# An antibody Fv against a helical face of S23 ribosomal protein

The surface covered by this antibody Fv belongs to an S23 ribosomal protein from Prevotellaceae. It is mostly helical, with a short loop, and it mixes aliphatic and aromatic side chains with polar and charged ones. All structures and binding outcomes here come from computation, and none has been measured.

Target sequence: MNSKDYTFCFESIIAWQKAHAFVLLVYQITKLFPDEERFGLTSQFRRAAVSIEANIAEGYKKVGRQDKLRFMNIAQGSLEECRDYIILSRDLNYINRDQFHLLYDSITEASKLLNAYCNGIINNRALEQKI

Starting Fv: VH: EVQLVQSGAEVKKPGESLKISCKGSGYTSDYYSTGWVRQMPGKGLEWMGIIYVHDNDIRYSPSFQGQVTISADKSITTAYLQWSSLKASDTAMYYCARRPLITEEGNSLLWGQGTLVTVSS VL: DIVMTQTPLSSPVTLGQPASISCRSSQSLVDEFGFTYLSWLQQRPGQPPRLLIYEGSNRKSGVPDRFSGSGAGTDFTLKISRVEAEDVGVYYCMQEFQHPHTFGGGTKVEIK

The predicted pose of the binder on its target:
């Protein structure tokens, strides 16, 4: 099966794919957090992680370049919020060395691809010329 | 309990191929690494290489690059070490060492029982 | 490659007396996030290695409290406060800071 029979959608965006992989990893690791954090850090971390991919998906359907970039900027902010939670989770001893690096490497890859996606939106001059 | 079981001892001749295994049980996540360590008779430990199973990232010690192949079959939680052509100097004990990456316990490094490989004519 | 230099090579010890093993790395084993990548292993005669100490100073669950690890950066020490007969074997330090992972040459602890 190829993509010619499907509406092209946000799932094909590499930045979304990397953010989604990060979200799944966050859910797996935060299952190991103490029960007392269920409505604290566990909830906060998961919310911020989901916000990354959700804002990429929402921006996909926006028409204008500036509107797309607004949602990408929100995603970038949520990504940095998650970076803070990784550090906090380490300092609270909720994640060990290996878990820290799994999360850190995953979020770094997501960040790199999100920045590249933003640059692609910025540099698409063809849409500007038609407006 | 998590256990690592290695394949049994091997007696081989120079030039023969060999594939030894390290099977884990009790851990079902793909987030683990398995390293291979050689111990020649009466000698210390030598790191040969490692596979990170979740992303199939394989790293070799320069001393063993091109000499062995490390692989895994994650459907049966088994890692492999193989030679295409054994030498007498490959006679040693071979250990696997596994690190589960997502676990409730603290830092863990599990060792197999070892596989003795003897290569002689 | 990170070179791990372990001393002494042999540590004959009277039962009940302390033992101290030094490990020095050719570069720091502490990453930019403050994690230390030094482990201590014990290999009893005829057995596979087992983890004693991780991240320089943390005792693995089930390891007796007579084992302690200390040090930072490039200079690490394993201490056994009162050596028992079951402590006979070879002790290795191991770094996982970078590939290839490397071991110290080993220290044989034996009862004299």
């Amino acid at each position: 099966m190829n993509s010619k029979d499907y509406t092209f959608c946000f799932e094909s965006i590499i930045a979304w794919q990397k953010a989604h992989a990060f979200v799944l990893l966050v859910y797996q690791i935060t299952k190991l957090f103490p029960d007392e954090e269920r409505f604290g850090l566990t909830s906060q971390f998961r919310r911020a992680a989901v916000s990354i991919e959700a804002n990429i998906a929402e921006g996909y359907k926006k028409v204008g370049r500036q509107d797309k970039l607004r949602f990408m900027n929100i995603a970038q902010g949520s990504l940095e919020e998650c970076r803070d939670y990784i550090i906090l989770s380490r300092d609270l001893n909720y994640i060990n060395r290996d878990q820290f690096h799994l999360l850190y490497d995953s979020i770094t890859e997501a960040s790199k691809l999100l920045n590249a996606y933003c640059n692609g939106i910025i540099n698409n001059r063809a849409l500007e010329q038609k407006i | 309990e998590v256990q690592l079981v290695q394949s049994g001892a091997e007696v081989k001749k120079p030039g023969e191929s060999l594939k030894i295994s390290c099977k884990g049980s009790g851990y079902t996540s793909d987030y683990y690494s398995t390293g291979w360590v050689r111990q020649m008779p009466g000698k210390g430990l030598e790191w040969m290489g490692i596979i990170y199973v979740h992303d199939n990232d394989i790293r070799y010690s320069p001393s063993f690059q091109g000499q062995v192949t490390i692989s895994a079959d994650k459907s049966i939680t088994t890692a492999y070490l193989q030679w295409s052509s054994l030498k007498a100097s490959d006679t040693a004990m071979y250990y696997c060492a596994r690190r589960p990456l997502i676990t409730e316990e603290g830092n863990s490094l599990l060792w197999g029982q070892g596989t003795l490989v003897t290569v002689s004519s | 490659d990170i070179v791990m230099t372990q001393t002494p090579l042999s540590s004959p010890v009277t039962l009940g007396q302390p033992a101290s093993i030094s490990c020095r790395s050719s570069q720091s084993l502490v990453d930019e996030f403050g994690f230390t990548y030094l482990s201590w292993l014990q290999q009893r005669p005829g057995q596979p290695p087992r983890l004693l100490i991780y991240e320089g100073s943390n005792r693995k669950s089930g390891v007796p409290d007579r084992f302690s690890g200390s040090g930072a950066g490039t200079d690490f020490t394993l201490k056994i406060s009162r050596v028992e007969a079951e402590d006979v074997g070879v002790y290795y330090c191991m770094q996982e800071f970078q590939h290839p992972h490397t071991f110290g040459g080993g220290t044989k602890v034996e009862i004299k």

Residues are numbered sequentially along each chain, without an antibody numbering scheme. Each round mutates the reference, meaning the best design so far, and is compared with it.

## Light-chain CDR-L1 around target Arg97

In round 1, light-chain F35Q is predicted to bind worse than the starting design, which remains the reference. Light-chain Phe35 lies against target Arg90, Arg97 and Phe100, where a ring can cover both flat arginine groups and another ring. Glutamine offers less nonpolar surface, a plausible cost, but the variant cannot be placed reliably, so its contacts are unknown.

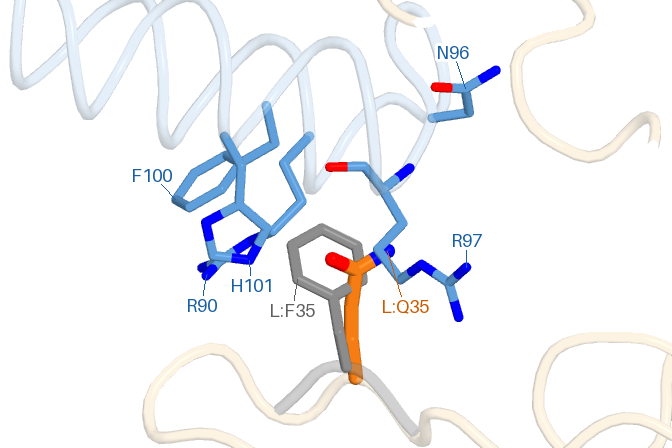
Light-chain F35Q, laid onto the earlier pose near target Arg90, Arg97 and Phe100, with the old side chain gray, the new one orange and target residues blue. Here and below, any dashes link polar atoms that lie close in one sampled model; the discussion ignores those that don't recur across predictions.

Round 2, light-chain F35Y + T36N, scores above the reference and replaces it. Tyr35 keeps the same three target partners as phenylalanine. Asn36 makes a backbone hydrogen bond with target Arg97, which threonine only grazed, while heavy-chain Leu101 loses its backbone hydrogen bond to target Gln99. Keeping a ring while adding a polar contact may help, but the two mutations cannot be credited separately.

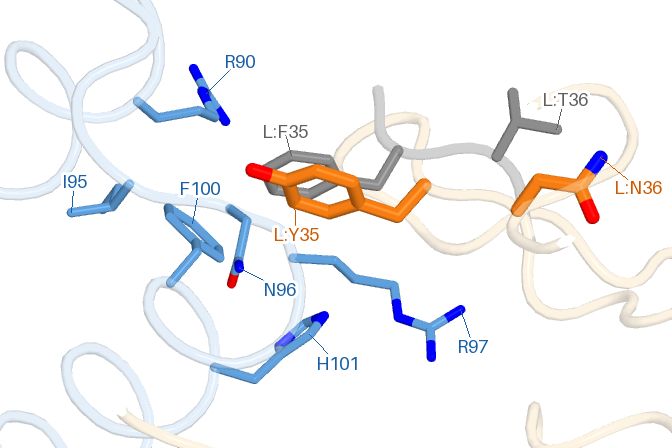
Light-chain F35Y + T36N beside target Arg90, Arg97, Phe100 and His101.

Light-chain Y37I, in round 3, is predicted to be tolerated, scoring about level with the reference, which stays. Tyr37 rests on target Arg97 and hydrogen-bonds to His101, whereas isoleucine hardly reaches Arg97. Elsewhere, losses include the salt bridge from heavy-chain Arg99 to target Asp98, but the heavy chain gains packing on target Leu32 and Leu102 and recovers the bond to Gln99. These shifts may cancel out.

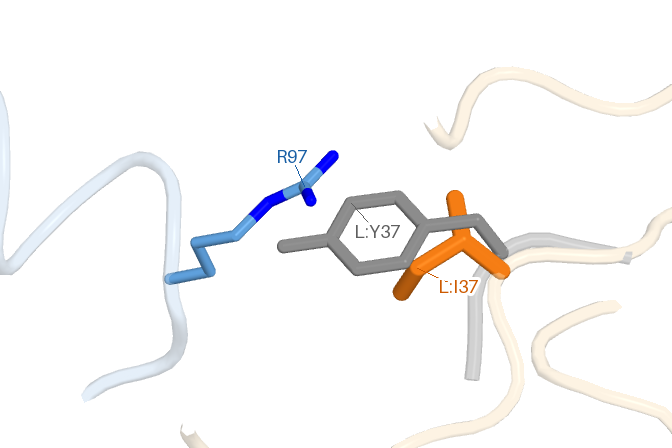
Light-chain Y37I beside target Arg97, with the old binder laid onto the new pose.

With light-chain Y37F in round 4, the modelled interaction gets stronger, and the mutation is carried forward. Phe37 has no hydroxyl to bond with target His101, but its ring lies against both Arg97 and His101, and light-chain Tyr35 now meets His101 too. Heavy-chain Leu101 regains its bond to target Gln99, and heavy-chain Ile102 trades target Leu102 for Leu32. Covering the histidine with rings seems to be worth more than this hydrogen bond.

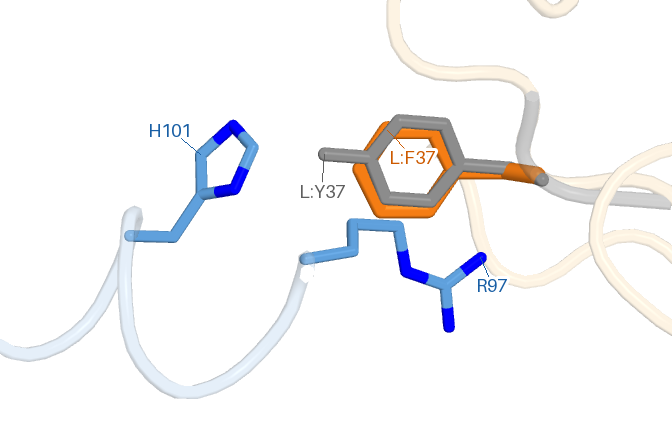
Light-chain Y37F with target Arg97 and His101.

## Nonpolar contacts across both chains

Round 5 combines heavy-chain I102L + light-chain F37L and scores far below the reference. Before the change, heavy-chain Ile102 sits against target Gln28, Ile29 and Leu32, and light-chain Phe37 covers target Arg97 and His101. Both replacements remain hydrophobic, which suggests a problem of shape, but there is no dependable model of the complex to show it.

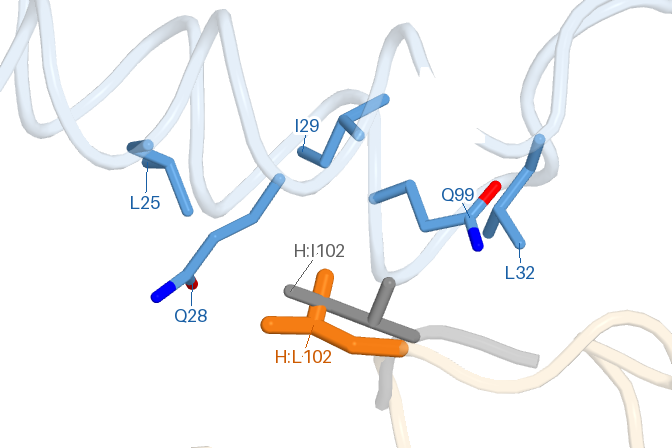
Heavy-chain I102L near target Gln28, Ile29 and Leu32.

In round 6, heavy-chain I102L + light-chain F37Y is predicted to bind worse, so the reference holds. The new leucine keeps target Gln28 and Ile29 but loses Leu32. Light-chain Tyr37 restores the hydrogen bond to target His101, while light-chain Tyr35 loses its packing there. Round 4 already favors phenylalanine over tyrosine, so the cost of I102L itself is unclear. Rounds 5 and 6 differ only at light-chain position 37, where leucine appears poorer than tyrosine.

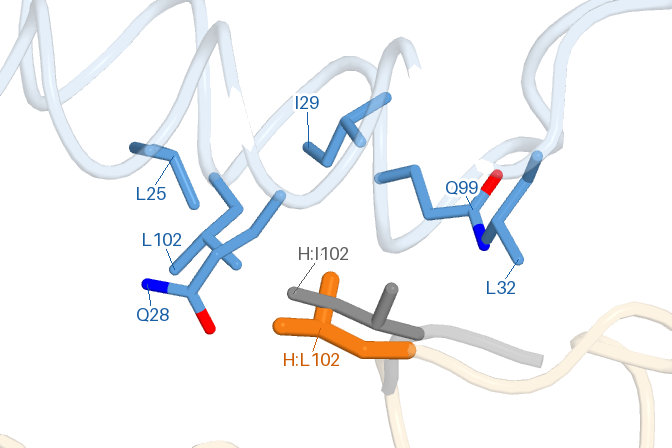
Heavy-chain I102L among target Leu25, Gln28, Ile29, Leu32 and Leu102.

Heavy-chain L101I + light-chain Y35K, in round 7, is predicted to be severely damaging and is dropped. Heavy-chain Leu101 normally contacts target Asp98 and Leu102 and bonds through the backbone to Gln99. Light-chain Tyr35 spans target Arg90, Arg97, Phe100 and His101. Lysine would remove that ring and bring positive charge near two arginines, while isoleucine branches closer to the backbone than leucine. Either could hurt, and the variant's placement is too uncertain to tell.

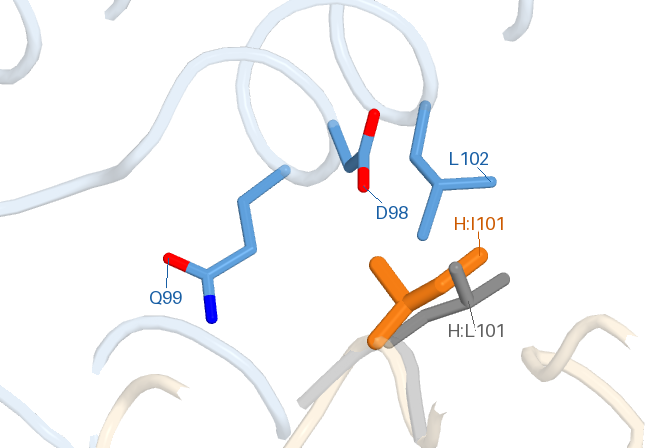
Heavy-chain L101I beside target Asp98, Gln99 and Leu102.

Round 8 brings heavy-chain Y31V + E104F, and the modelled interaction gets weaker, leaving the reference in place. Tyr31 leans on target Leu25 and Leu102, which the shorter valine only brushes. Phe104 has as little contact with target Leu32 as glutamate had, and light-chain Tyr35 loses target His101. Lost reach at heavy-chain position 31 is a plausible cause, though that mutation is not tested alone.

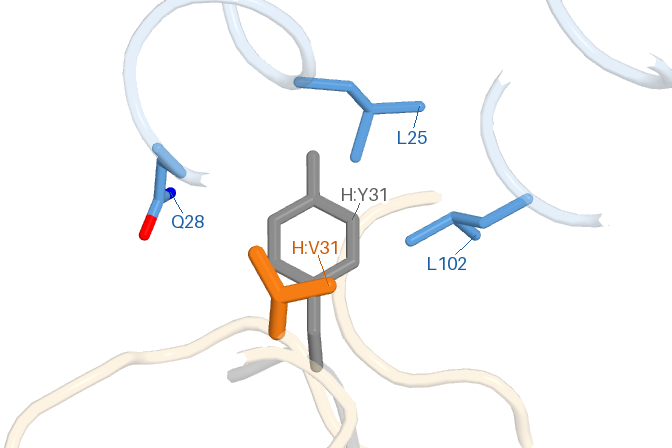
Heavy-chain Y31V with target Leu25, Gln28 and Leu102.

## The target loop at Asn96 and the helix that follows

In round 9, light-chain F33S scores far below the reference and is set aside. Phe33 fits against three target rings, Phe100, His101 and Tyr104, and serine retains only Phe100. Heavy-chain Ile102 also loses its contact with target Leu32. A small polar side chain probably cannot cover so broad an aromatic patch.

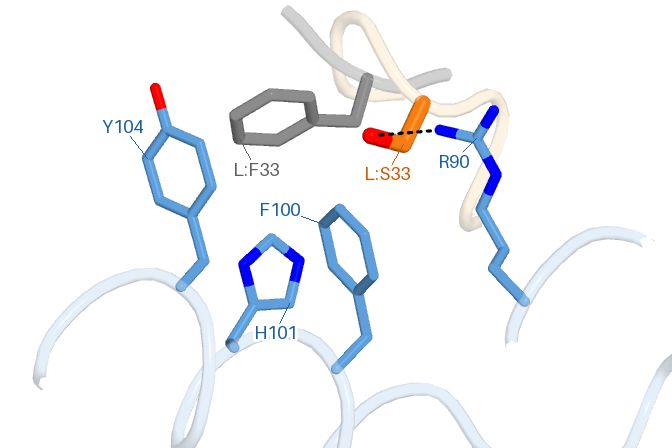
Light-chain F33S facing target Phe100, His101 and Tyr104.

Heavy-chain G106R, in round 10, is predicted to be advantageous and joins the reference. Glycine scarcely meets target Asn96, whereas arginine lies along it and hydrogen-bonds to the backbone of target Asn93 and Ile95. Heavy-chain Glu105 adds a backbone hydrogen bond with Asn96. Loops often leave carbonyl oxygens exposed, which suits a long side chain tipped with hydrogen-bond donors. This apparently outweighs the packing lost by heavy-chain Tyr31, Leu101 and Ile102 on target Leu102, Asp98 and Ile29, respectively.

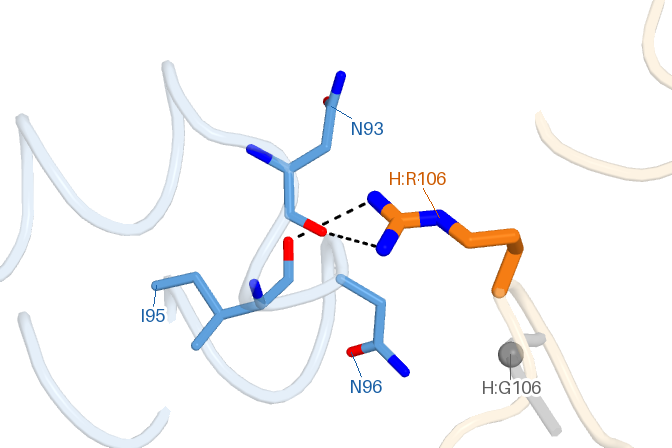
Heavy-chain G106R beside target Asn93, Ile95 and Asn96.

Round 11, light-chain F33D, is predicted to bind much worse and is not kept. The ring that covers target Phe100, His101 and Tyr104 gives way to a short, charged side chain, and no trustworthy arrangement of the complex emerges. As with serine, lost nonpolar surface is the likely cause, and burying a carboxylate would add a further cost.

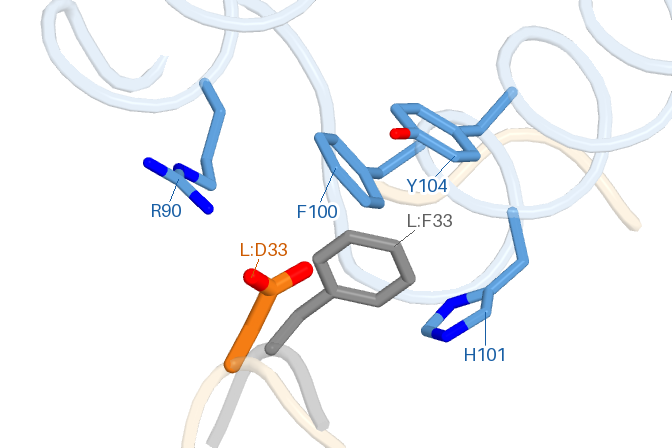
Light-chain F33D, laid onto the earlier pose near target Phe100, His101 and Tyr104.

With heavy-chain R106L in round 12, the modelled interaction gets much weaker, so arginine stays. Leucine makes a backbone hydrogen bond with target Asn96, but the bonds to Asn93 and Ile95 disappear, as does the one from heavy-chain Glu105. The packing given up in round 10 returns without rescuing the design. This suggests that the position needs arginine's reach and donors more than mere bulk.

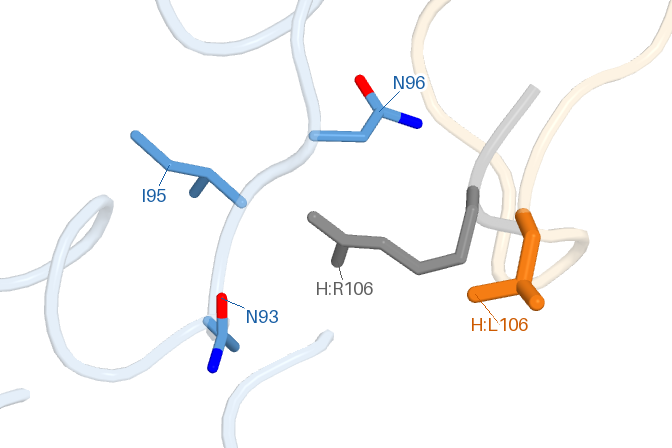
Heavy-chain R106L with target Asn93, Ile95 and Asn96.

Round 13 restores two starting residues, heavy-chain R106G + light-chain Y35F, and scores far below the reference, which is retained. Glycine gives up the hydrogen bonds to the target loop, and the same heavy-chain packing returns. Light-chain Phe35 keeps all of tyrosine's partners. The contacts and round 10 both point to the missing arginine, although a contribution from the tyrosine hydroxyl cannot be excluded.

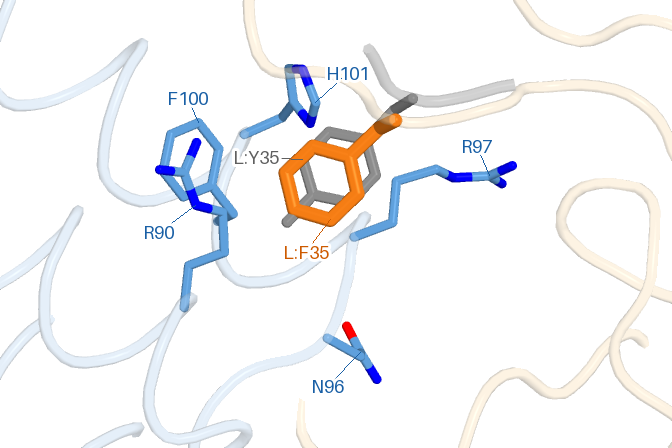
Light-chain Y35F among target Arg90, Arg97, Phe100 and His101.

## The periphery, target Lys31 and target Tyr104

In round 14, heavy-chain D57E leaves predicted binding about the same, and the reference is unchanged. Neither aspartate nor glutamate at this CDR-H2 position makes lasting contact with the target. A slightly longer side chain with the same charge presumably has little to alter here.

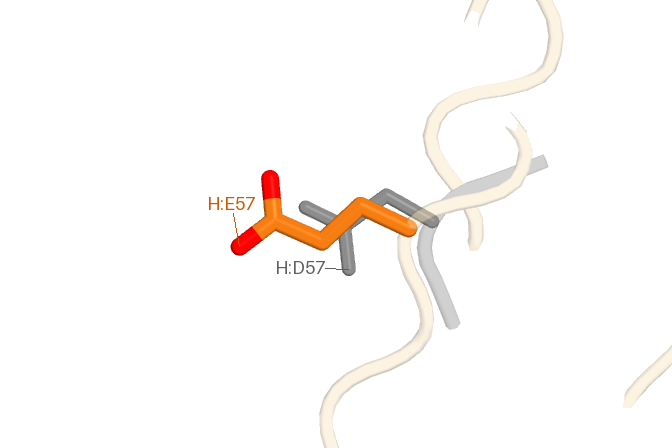
Heavy-chain D57E, with no target residue near enough to be drawn.

Heavy-chain E104R + light-chain F97K, in round 15, is predicted to bind better and becomes the reference. Where glutamate only skimmed target Leu32, heavy-chain Arg104 rests against it and hydrogen-bonds to the backbone of target Lys31. Light-chain position 97 has no persistent target contact before or after. The new contacts make arginine the likelier contributor, but an indirect effect of the lysine remains possible.

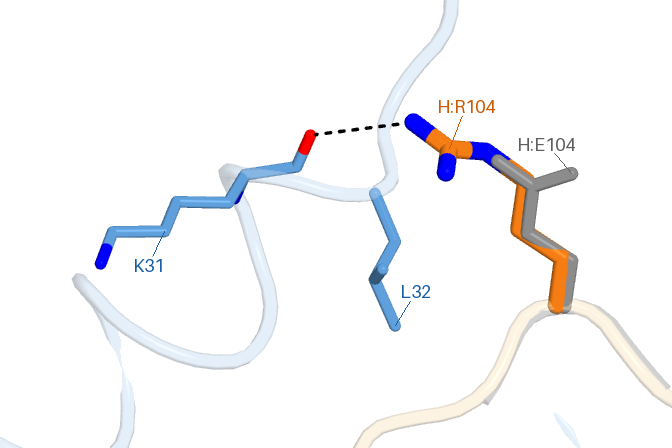
Heavy-chain E104R beside target Lys31 and Leu32.

In round 16, light-chain F33I is predicted to be damaging and is not adopted. Phe33 in this reference bridges target Phe100 and Tyr104, while isoleucine reaches only Phe100. The setback is milder than those with serine or aspartate, although the references differ. Nonpolar character seems to help, with the breadth of a ring needed to span the patch.

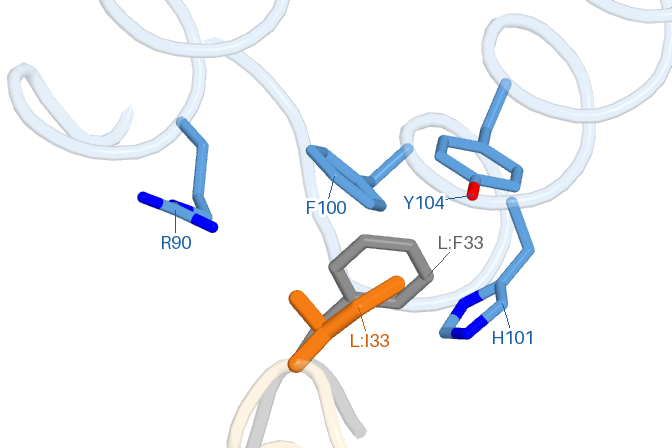
Light-chain F33I facing target Phe100, His101 and Tyr104.

## The whole interface

The best design is the reference from round 15, which is predicted to bind far better than the start. It carries heavy-chain E104R + G106R and light-chain F35Y + T36N + Y37F + F97K.

Final Fv: VH: EVQLVQSGAEVKKPGESLKISCKGSGYTSDYYSTGWVRQMPGKGLEWMGIIYVHDNDIRYSPSFQGQVTISADKSITTAYLQWSSLKASDTAMYYCARRPLITRERNSLLWGQGTLVTVSS VL: DIVMTQTPLSSPVTLGQPASISCRSSQSLVDEFGYNFLSWLQQRPGQPPRLLIYEGSNRKSGVPDRFSGSGAGTDFTLKISRVEAEDVGVYYCMQEKQHPHTFGGGTKVEIK

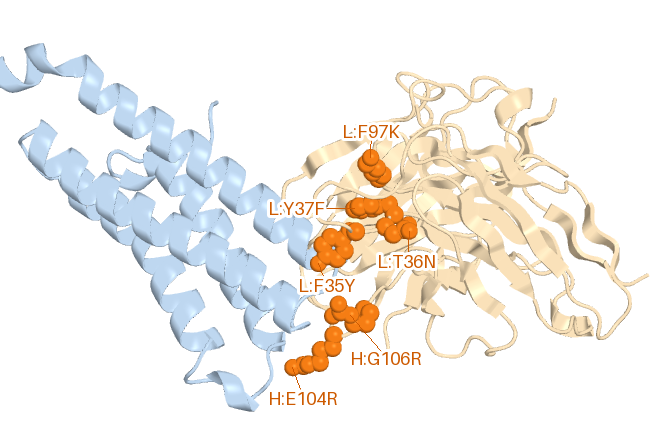
The whole final complex, with the target pale blue, the binder pale orange and side chains that differ from the start as orange spheres.

On the light chain, the predictions favor aromatic rings over target Arg90, Arg97, Phe100, His101 and Tyr104. The case is clearest for Phe33, where every replacement scores lower. Position 37 does best with phenylalanine, although isoleucine can match tyrosine. Tyr35 is favored together with Asn36 and its backbone bond to target Arg97, while light-chain Asp31, never varied, supplies a hydrogen bond to target His101.

On the heavy chain, they favor long hydrogen-bond donors that reach the target's backbone: Arg106 at the loop around Ile95 and, less certainly, Arg104 at Lys31. Heavy-chain Tyr31, Leu101 and Ile102 cover target Leu25, Leu102 and Leu32, respectively, and seem worth keeping, though each is changed only alongside another mutation.

The predictions argue against small, charged or aliphatic residues at light-chain position 33, glutamine and possibly lysine at light-chain 35, probably leucine at light-chain 37, and glycine or leucine at heavy-chain 106.